Editing a nanobody against a Stentor ubiquitin-like domain

The target was a ubiquitin-like domain-containing protein from Stentor coeruleus. Its binding site included a helical stretch, neighbouring strands and the loops around them. All structures and outcomes here came from computation, and none was tested by experiment.

Target sequence: MEIRIQPSEYFMSDPFTISVPYTETLENTFYTITLTLNNYQVKEMNLFYKGRKLGPMNAKLNTFGLSDGETVELRKASSSCCVLI

Starting nanobody: QVQLVESGGGLVQAGGSLRLSCVVSGSTFGVYGVGWYRQAPGKQRELVAAISDGDITIYVDSVKGRFTISKDNAKKTVYLQMNSLKPEDTADYFCNLKRRGPNIESVWGQGTQVTVSS

Computed backbone of the complex, before any changes:
């Protein structure tokens, strides 16, 4: 399955394509993205599909309704500024 | 504790071929990918190709169809087969290893020079 990654400006990258199995986990997909986007951490990344944040990290990509050739947005993950007790 | 040693660089005429090797010594626990990067004089280091622990391969457009990344887990070695070499492929080639974690560990080799003459 080929997926087009559309990075936000934070990542300073043009769109690129990754080829991953349908059964690939979201976590491993992020690690694959870091092979292309050097110097970024998985914790800095969220993927969005049709405006919805993908999760949890152990979910397989085929559970999100993704198909070959679709675009997902790579957005900067916000750090929580408010740690609740 | 993890070390990378590149070899296989050299001088080759345009249209020629080279095979680069990256030998990994030390623990491979948590390694999720190994990549080849290159740096020409006066330019930034750029990705050429990478291979994941799940055998996912990545190529930049300028090398697709000409370069092949592969691995031999028994030898702890990652290869870059470079065919149809062009003068613009001239660079120092570096192996990079990445390990999973909250802070991704990135380890570099010392590099091997590839020079492609016209």
């Amino acid at each position: 399955m080929e997926i087009r990654i559309q990075p936000s400006e934070y990542f300073m990258s043009d769109p690129f394509t990754i080829s991953v199995p349908y059964t690939e986990t979201l976590e491993n997909t992020f690690y694959t993205i870091t092979l292309t986007l050097n110097n970024y951490q998985v914790k800095e990344m969220n993927l969005f599909y049709k405006g919805r944040k993908l999760g949890p990290m152990n979910a397989k990509l085929n559970t999100f309704g993704l198909s070959d050739g679709e675009t997902v947005e790579l957005r900067k993950a916000s750090s929580s500024c408010c740690v609740l007790i | 504790q993890v070390q990378l040693v590149e070899s296989g660089g050299g001088l080759v005429q345009a249209g020629g071929s080279l095979r680069l090797s990256c030998v990994v010594s030390g623990s491979t626990f948590g390694v999720y990918g190994v990549g080849w990067y290159r740096q020409a004089p006066g330019k930034q280091r750029e990705l050429v190709a990478a291979i994941s622990d799940g055998d996912i391969t990545i190529y930049v457009d300028s090398v697709k169809g000409r370069f092949t990344i592969s691995k031999d887990n028994a030898k702890k070695t990652v290869y870059l087969q470079m065919n149809s070499l062009k003068p613009e492929d001239t660079a120092d080639y570096f192996c990079n290893l990445k390990r999973r974690g909250p802070n991704i560990e990135s380890v570099w080799g010392q590099g091997t020079q590839v020079t492609v003459s016209s």

Positions were numbered sequentially along each chain, not by an antibody scheme, and residues belong to the nanobody unless assigned to the target. The starting nanobody, the first working design, gathered mainly around the target's helical Y31, T34 and L35.

1. The edits were Y to K at position 32, A to I at 50 and R to P at 100. Y32, in CDR1, had packed on target Y31 and L35 and hydrogen-bonded to target T34. A50, in CDR2, had touched target L35, while R100, in CDR3, had bonded to target N28 and lain against target Y31. Modelled binding fell far below that of the working design. The nanobody shifted: I50 reached target L35 and T36, but K32 kept only target Y31 and P100 held nothing steadily. Lost hydrogen bonds may have contributed.

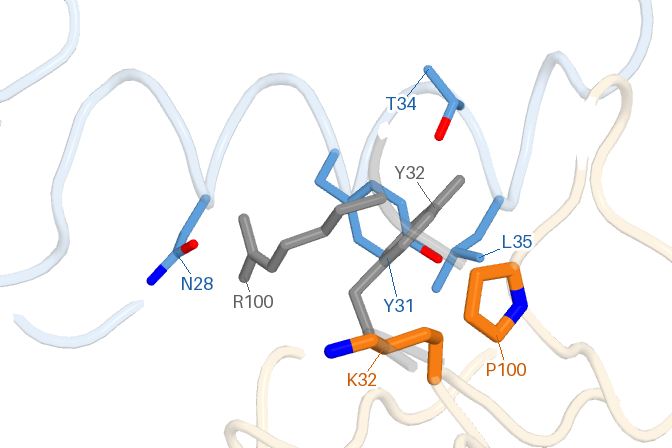
Y to K at 32 and R to P at 100 near target N28, Y31, T34 and L35, with old side chains gray, new ones orange and target residues blue. Each close-up shows one of several predicted models, with close polar atoms joined by dashes; the text goes by what most predictions agree on, which may be fewer bonds.

2. This mutant combined Y to M at position 32 with I to F at 104. Like Y32, I104 in CDR3 had packed on target Y31; it also touched target T34 and Q41, bonding to the latter through its backbone. The prediction placed the mutant far below the working design. No reliable pose emerged, so neither edit could be singled out.

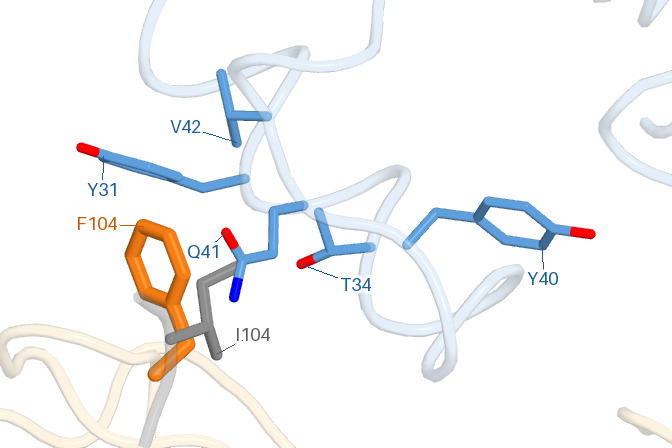
I to F at 104 beside target Y31, T34 and Q41.

3. The edits were S to N at position 52, a CDR2 residue grazing target L35, and I to P at 104, which had lain against target Y31, T34 and Q41. They were predicted to impair binding severely. N52 only brushed target T32, P104 had no stable contact, and K98 lost its hydrogen bond to target N38. Proline, lacking a backbone NH, may have suited this part of the loop poorly.

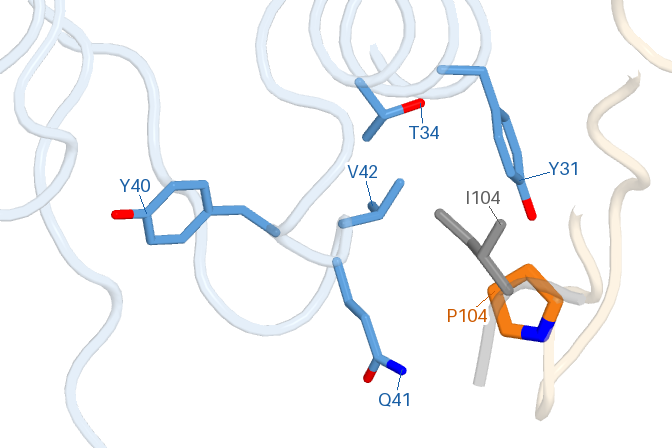
I to P at 104 near target Y31, T34 and Q41.

4. Here the edits were Y to I at position 32, S to T at 52 and P to Y at 102. Y32 had sat on the target helix, whereas S52 only grazed it and P102, in CDR3, skimmed target Q41 and K43. Computed binding dropped sharply. I32 retained only target Y31, T52 remained peripheral, Y102 found no steady partner, and G101 lost its backbone bond to target Y31. A weaker hold on the helix was a plausible cause.

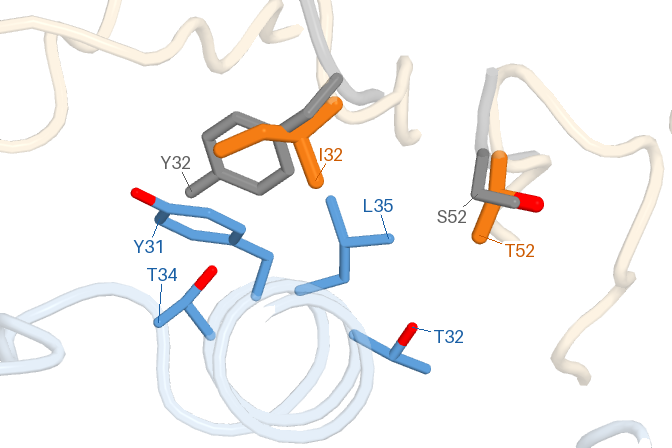
Y to I at 32 and S to T at 52 near target Y31, T32, T34 and L35.

5. Three edits fell in CDR3: R to K at position 100, G to D at 101 and I to V at 104. All three old residues had contacted target Y31, glycine through its backbone. The model ranked this mutant far beneath the working design. It could not place the nanobody confidently, perhaps because several neighbouring contacts were disturbed at once.

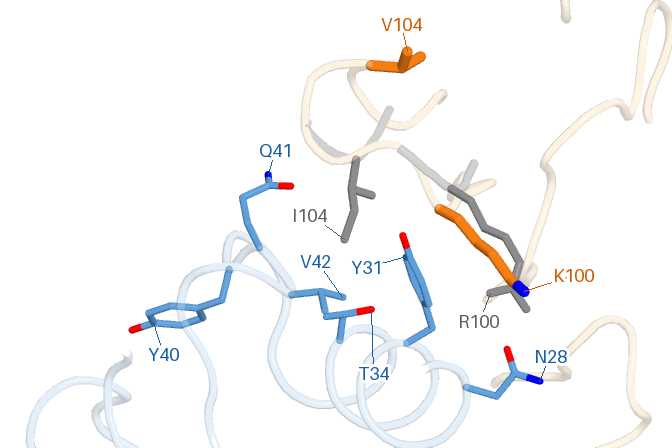
I to V at 104 and R to K at 100, laid onto the earlier pose near target N28, Y31 and Q41.

6. The edits were I to E at position 58, R to F at 100 and G to L at 101. I58, in CDR2, had packed on target L35, and the other two had engaged target Y31. Together the edits were expected to harm binding greatly. The pose was uncertain; a charge beside leucine or added bulk in CDR3 could have been responsible.

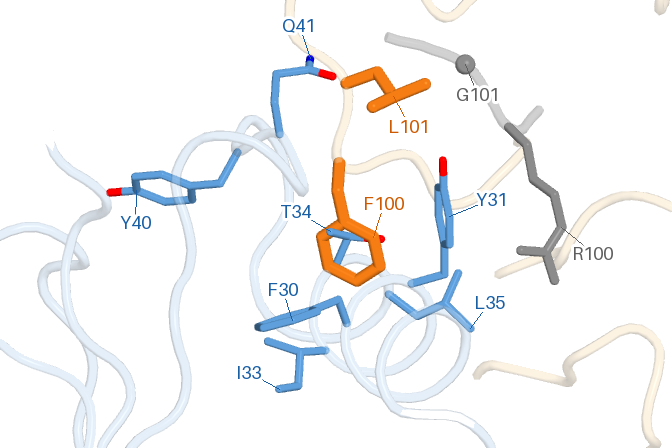
R to F at 100 and G to L at 101, laid onto the earlier pose near target Y31, T34 and L35.

7. This mutant carried Y to I at position 32, I to V at 58 and N to P at 103. Y32 and I58 had shared target L35, and N103, in CDR3, had hydrogen-bonded to target K43. Predicted binding declined. I32 still packed on target Y31 and L35, V58 met target T36, and P103 grazed target Q41. Hydrogen bonds from positions 32, 98, 101 and 103 disappeared, which may explain the decline.

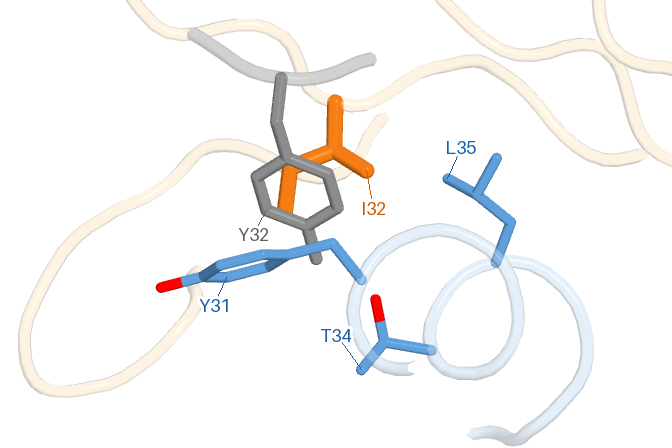
Y to I at 32 beside target Y31, T34 and L35.

8. The edits were Y to R at position 32 and A to K at 50, where both old residues had touched target L35. The computation put the mutant well below the working design. No dependable pose resulted. Two positive charges were probably poor company for a leucine.

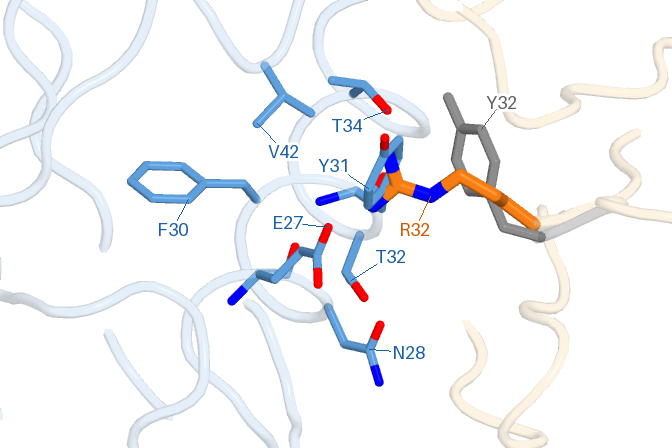
Y to R at 32, laid onto the earlier pose near target Y31, T32 and T34.

9. The edits were Y to F at position 32, G to S at 101 and I to P at 104, all at residues contacting target Y31. They were predicted to weaken binding greatly. F32 kept its packing but lacked the hydrogen-bonding hydroxyl, S101 preserved the backbone bond, and P104 touched only target Q41. A new salt bridge from K64 to target E2 apparently could not offset these losses and the broken bonds to target N38 and K43.

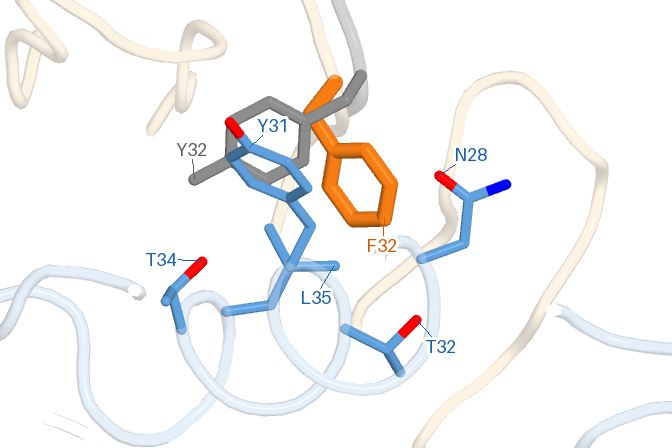
Y to F at 32 near target Y31, T32, T34 and L35.

10. This mutant joined S to T at position 52, P to Y at 102 and N to P at 103. S52 and P102 had made only glancing contacts, while N103 had bonded to target K43. Modelled binding rose, and this became the working design. Y102 hydrogen-bonded to target E27 and packed on target V42, while T52 and P103 stayed peripheral. The tyrosine's reach probably helped, but depended on context: it had found no partner in mutant 4, which had I32 and N103.

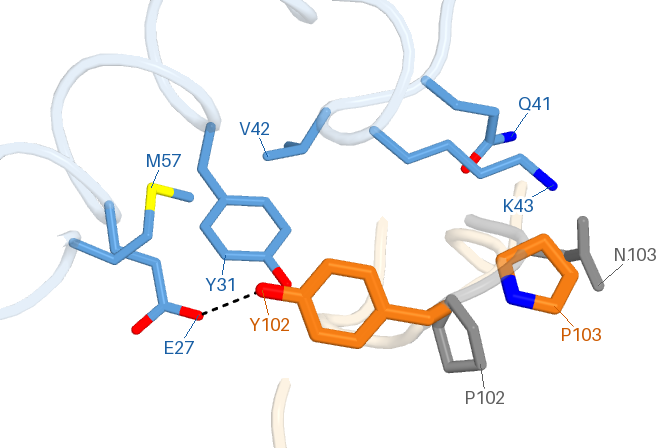
P to Y at 102 and N to P at 103 near target E27, Q41, V42 and K43.

11. The edits were Y to V at position 32 and Y to F at 102, replacing tyrosines bonded to target T34 and E27, respectively. The prediction placed the mutant far below the working design. V32 touched only target Y31, and F102 packed on target K43 instead of its former partners. Losing both hydroxyl bonds, along with some coverage of target L35, was the likely cost.

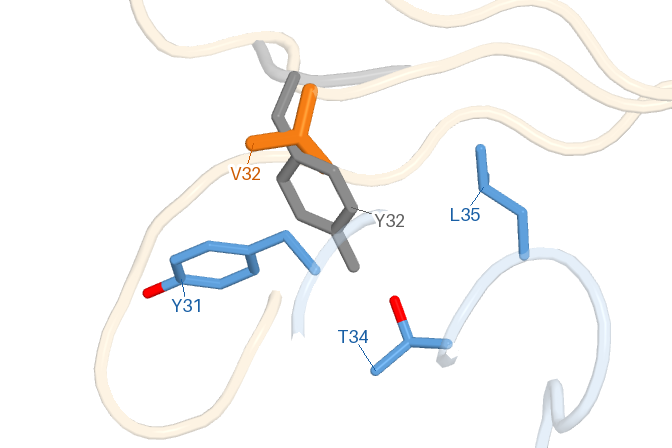
Y to V at 32 beside target Y31, T34 and L35.

12. The edits were I to V at position 58, R to K at 100 and P to V at 103. I58 had packed on target L35, R100 had engaged target N28 and Y31, and P103 had brushed target Q41. The edits were predicted to improve binding and were carried forward. K100 kept arginine's contacts, both valines touched lightly, and Y102 gained packing on target K43. These modest changes did not clearly explain the gain.

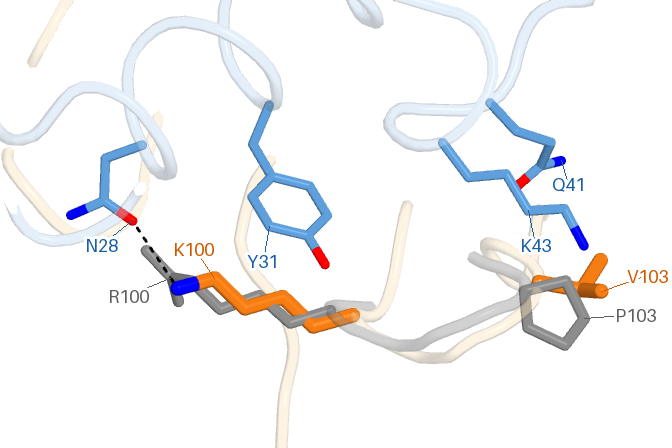
R to K at 100 and P to V at 103 near target N28, Y31, Q41 and K43.

13. This mutant paired Y to M at position 32 with A to L at 50. Both old residues had packed on target L35, and Y32 had also engaged target Y31 and T34. Computed binding increased, making this the working design. M32 and L50 both packed on target L35, and the pose shifted. K100 let go of the target, while framework L47 reached target F16 and Y37 bonded to the backbone of target T36. The nonpolar pair probably supported this new seating, although M32 had fared badly alongside F104 in mutant 2.

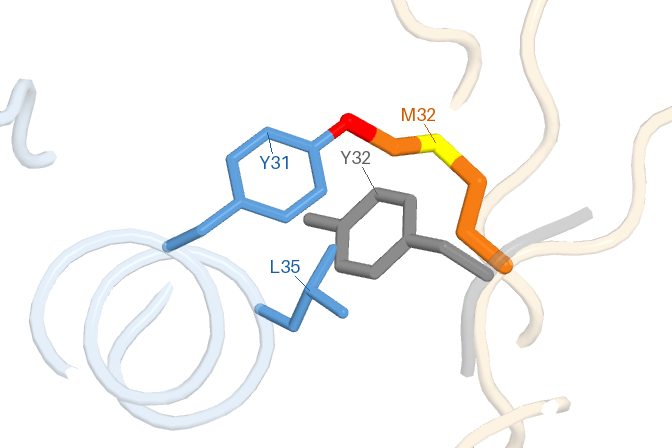
Y to M at 32 near target Y31 and L35, with the old binder laid onto the new pose.

14. The edits were V to A at position 58, N to Y at 96 and I to L at 104. V58 now packed on target F16 and I18, while N96 and I104 grazed target N38 and Y31, respectively. The model ranked the mutant below the working design. Y96 bonded to the backbone of target L35 and T36, but A58 only skimmed its neighbours and L104 lacked steady contact. Alanine was probably too small to cover the target strand.

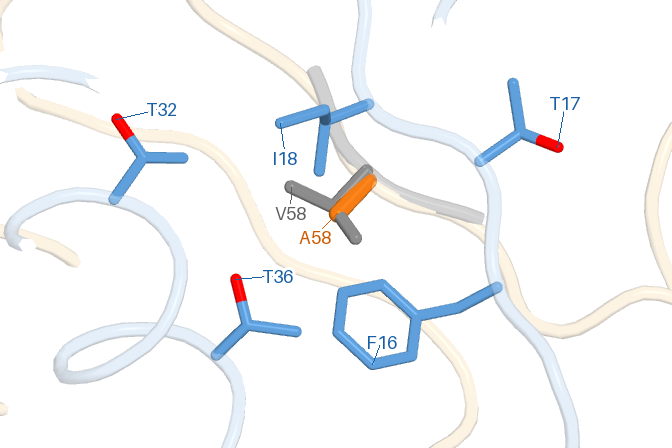
V to A at 58 near target F16, T17 and I18.

15. Two edits restored starting residues: L to A at position 50 and V to I at 58. L50 had packed on target L35, and V58 on target F16 and I18. The pair was predicted to impair binding heavily. No convincing pose remained, suggesting that the shifted arrangement relied on one or both of the replaced side chains.

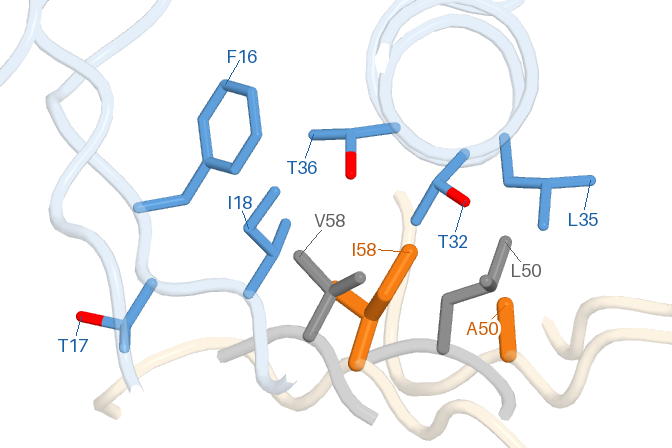
V to I at 58 and L to A at 50 near target F16, I18 and L35.

16. The edits were L to N at position 50 and K to Y at 98. Both old residues had packed on target L35, and K98 had also bonded to target N38. Predicted binding fell steeply. The model found no trustworthy pose; a polar residue against leucine, or a ring replacing the flexible lysine, may have disrupted the fit.

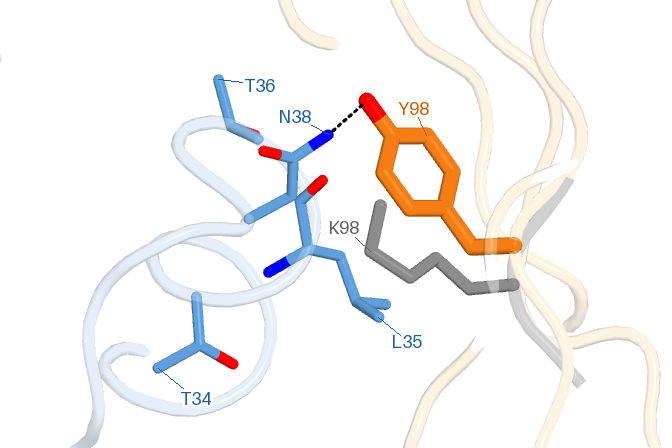
K to Y at 98 near target T34, L35, T36 and N38.

The best design overall was mutant 13, with a confidently modelled interface and predicted binding far better than at the start. It differed from the starting nanobody by M32, L50, T52, V58, K100, Y102 and V103.

Final sequence: QVQLVESGGGLVQAGGSLRLSCVVSGSTFGVMGVGWYRQAPGKQRELVALITDGDITVYVDSVKGRFTISKDNAKKTVYLQMNSLKPEDTADYFCNLKRKGYVIESVWGQGTQVTVSS

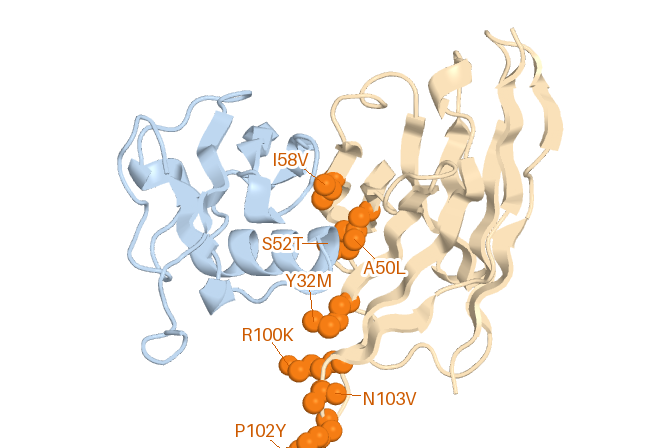
The final complex, with the target pale blue, the nanobody pale orange and side chains that differ from the start as orange spheres.

The predictions favored nonpolar packing on two target patches. Around target L35, they preferred M32 and L50 together, with K98 adding both packing and a bond to target N38. On the target strands, medium-sized aliphatic residues served: L47 and V58 against target F16, V58 also against target I18, and I56 against target V20 and P21. T57 and Y59 paired backbones with target S19 and T17, while D61 and K64 formed salt bridges with target R4 and E2. E46 sat near the like-charged target D14, an untested possible liability.

The predictions disfavored mutants with charge at position 32, small or polar residues at 50 in the shifted pose, alanine or glutamate at 58, tyrosine at 98 or proline at 104. Because every mutant combined edits, these preferences applied to combinations more firmly than to any single residue.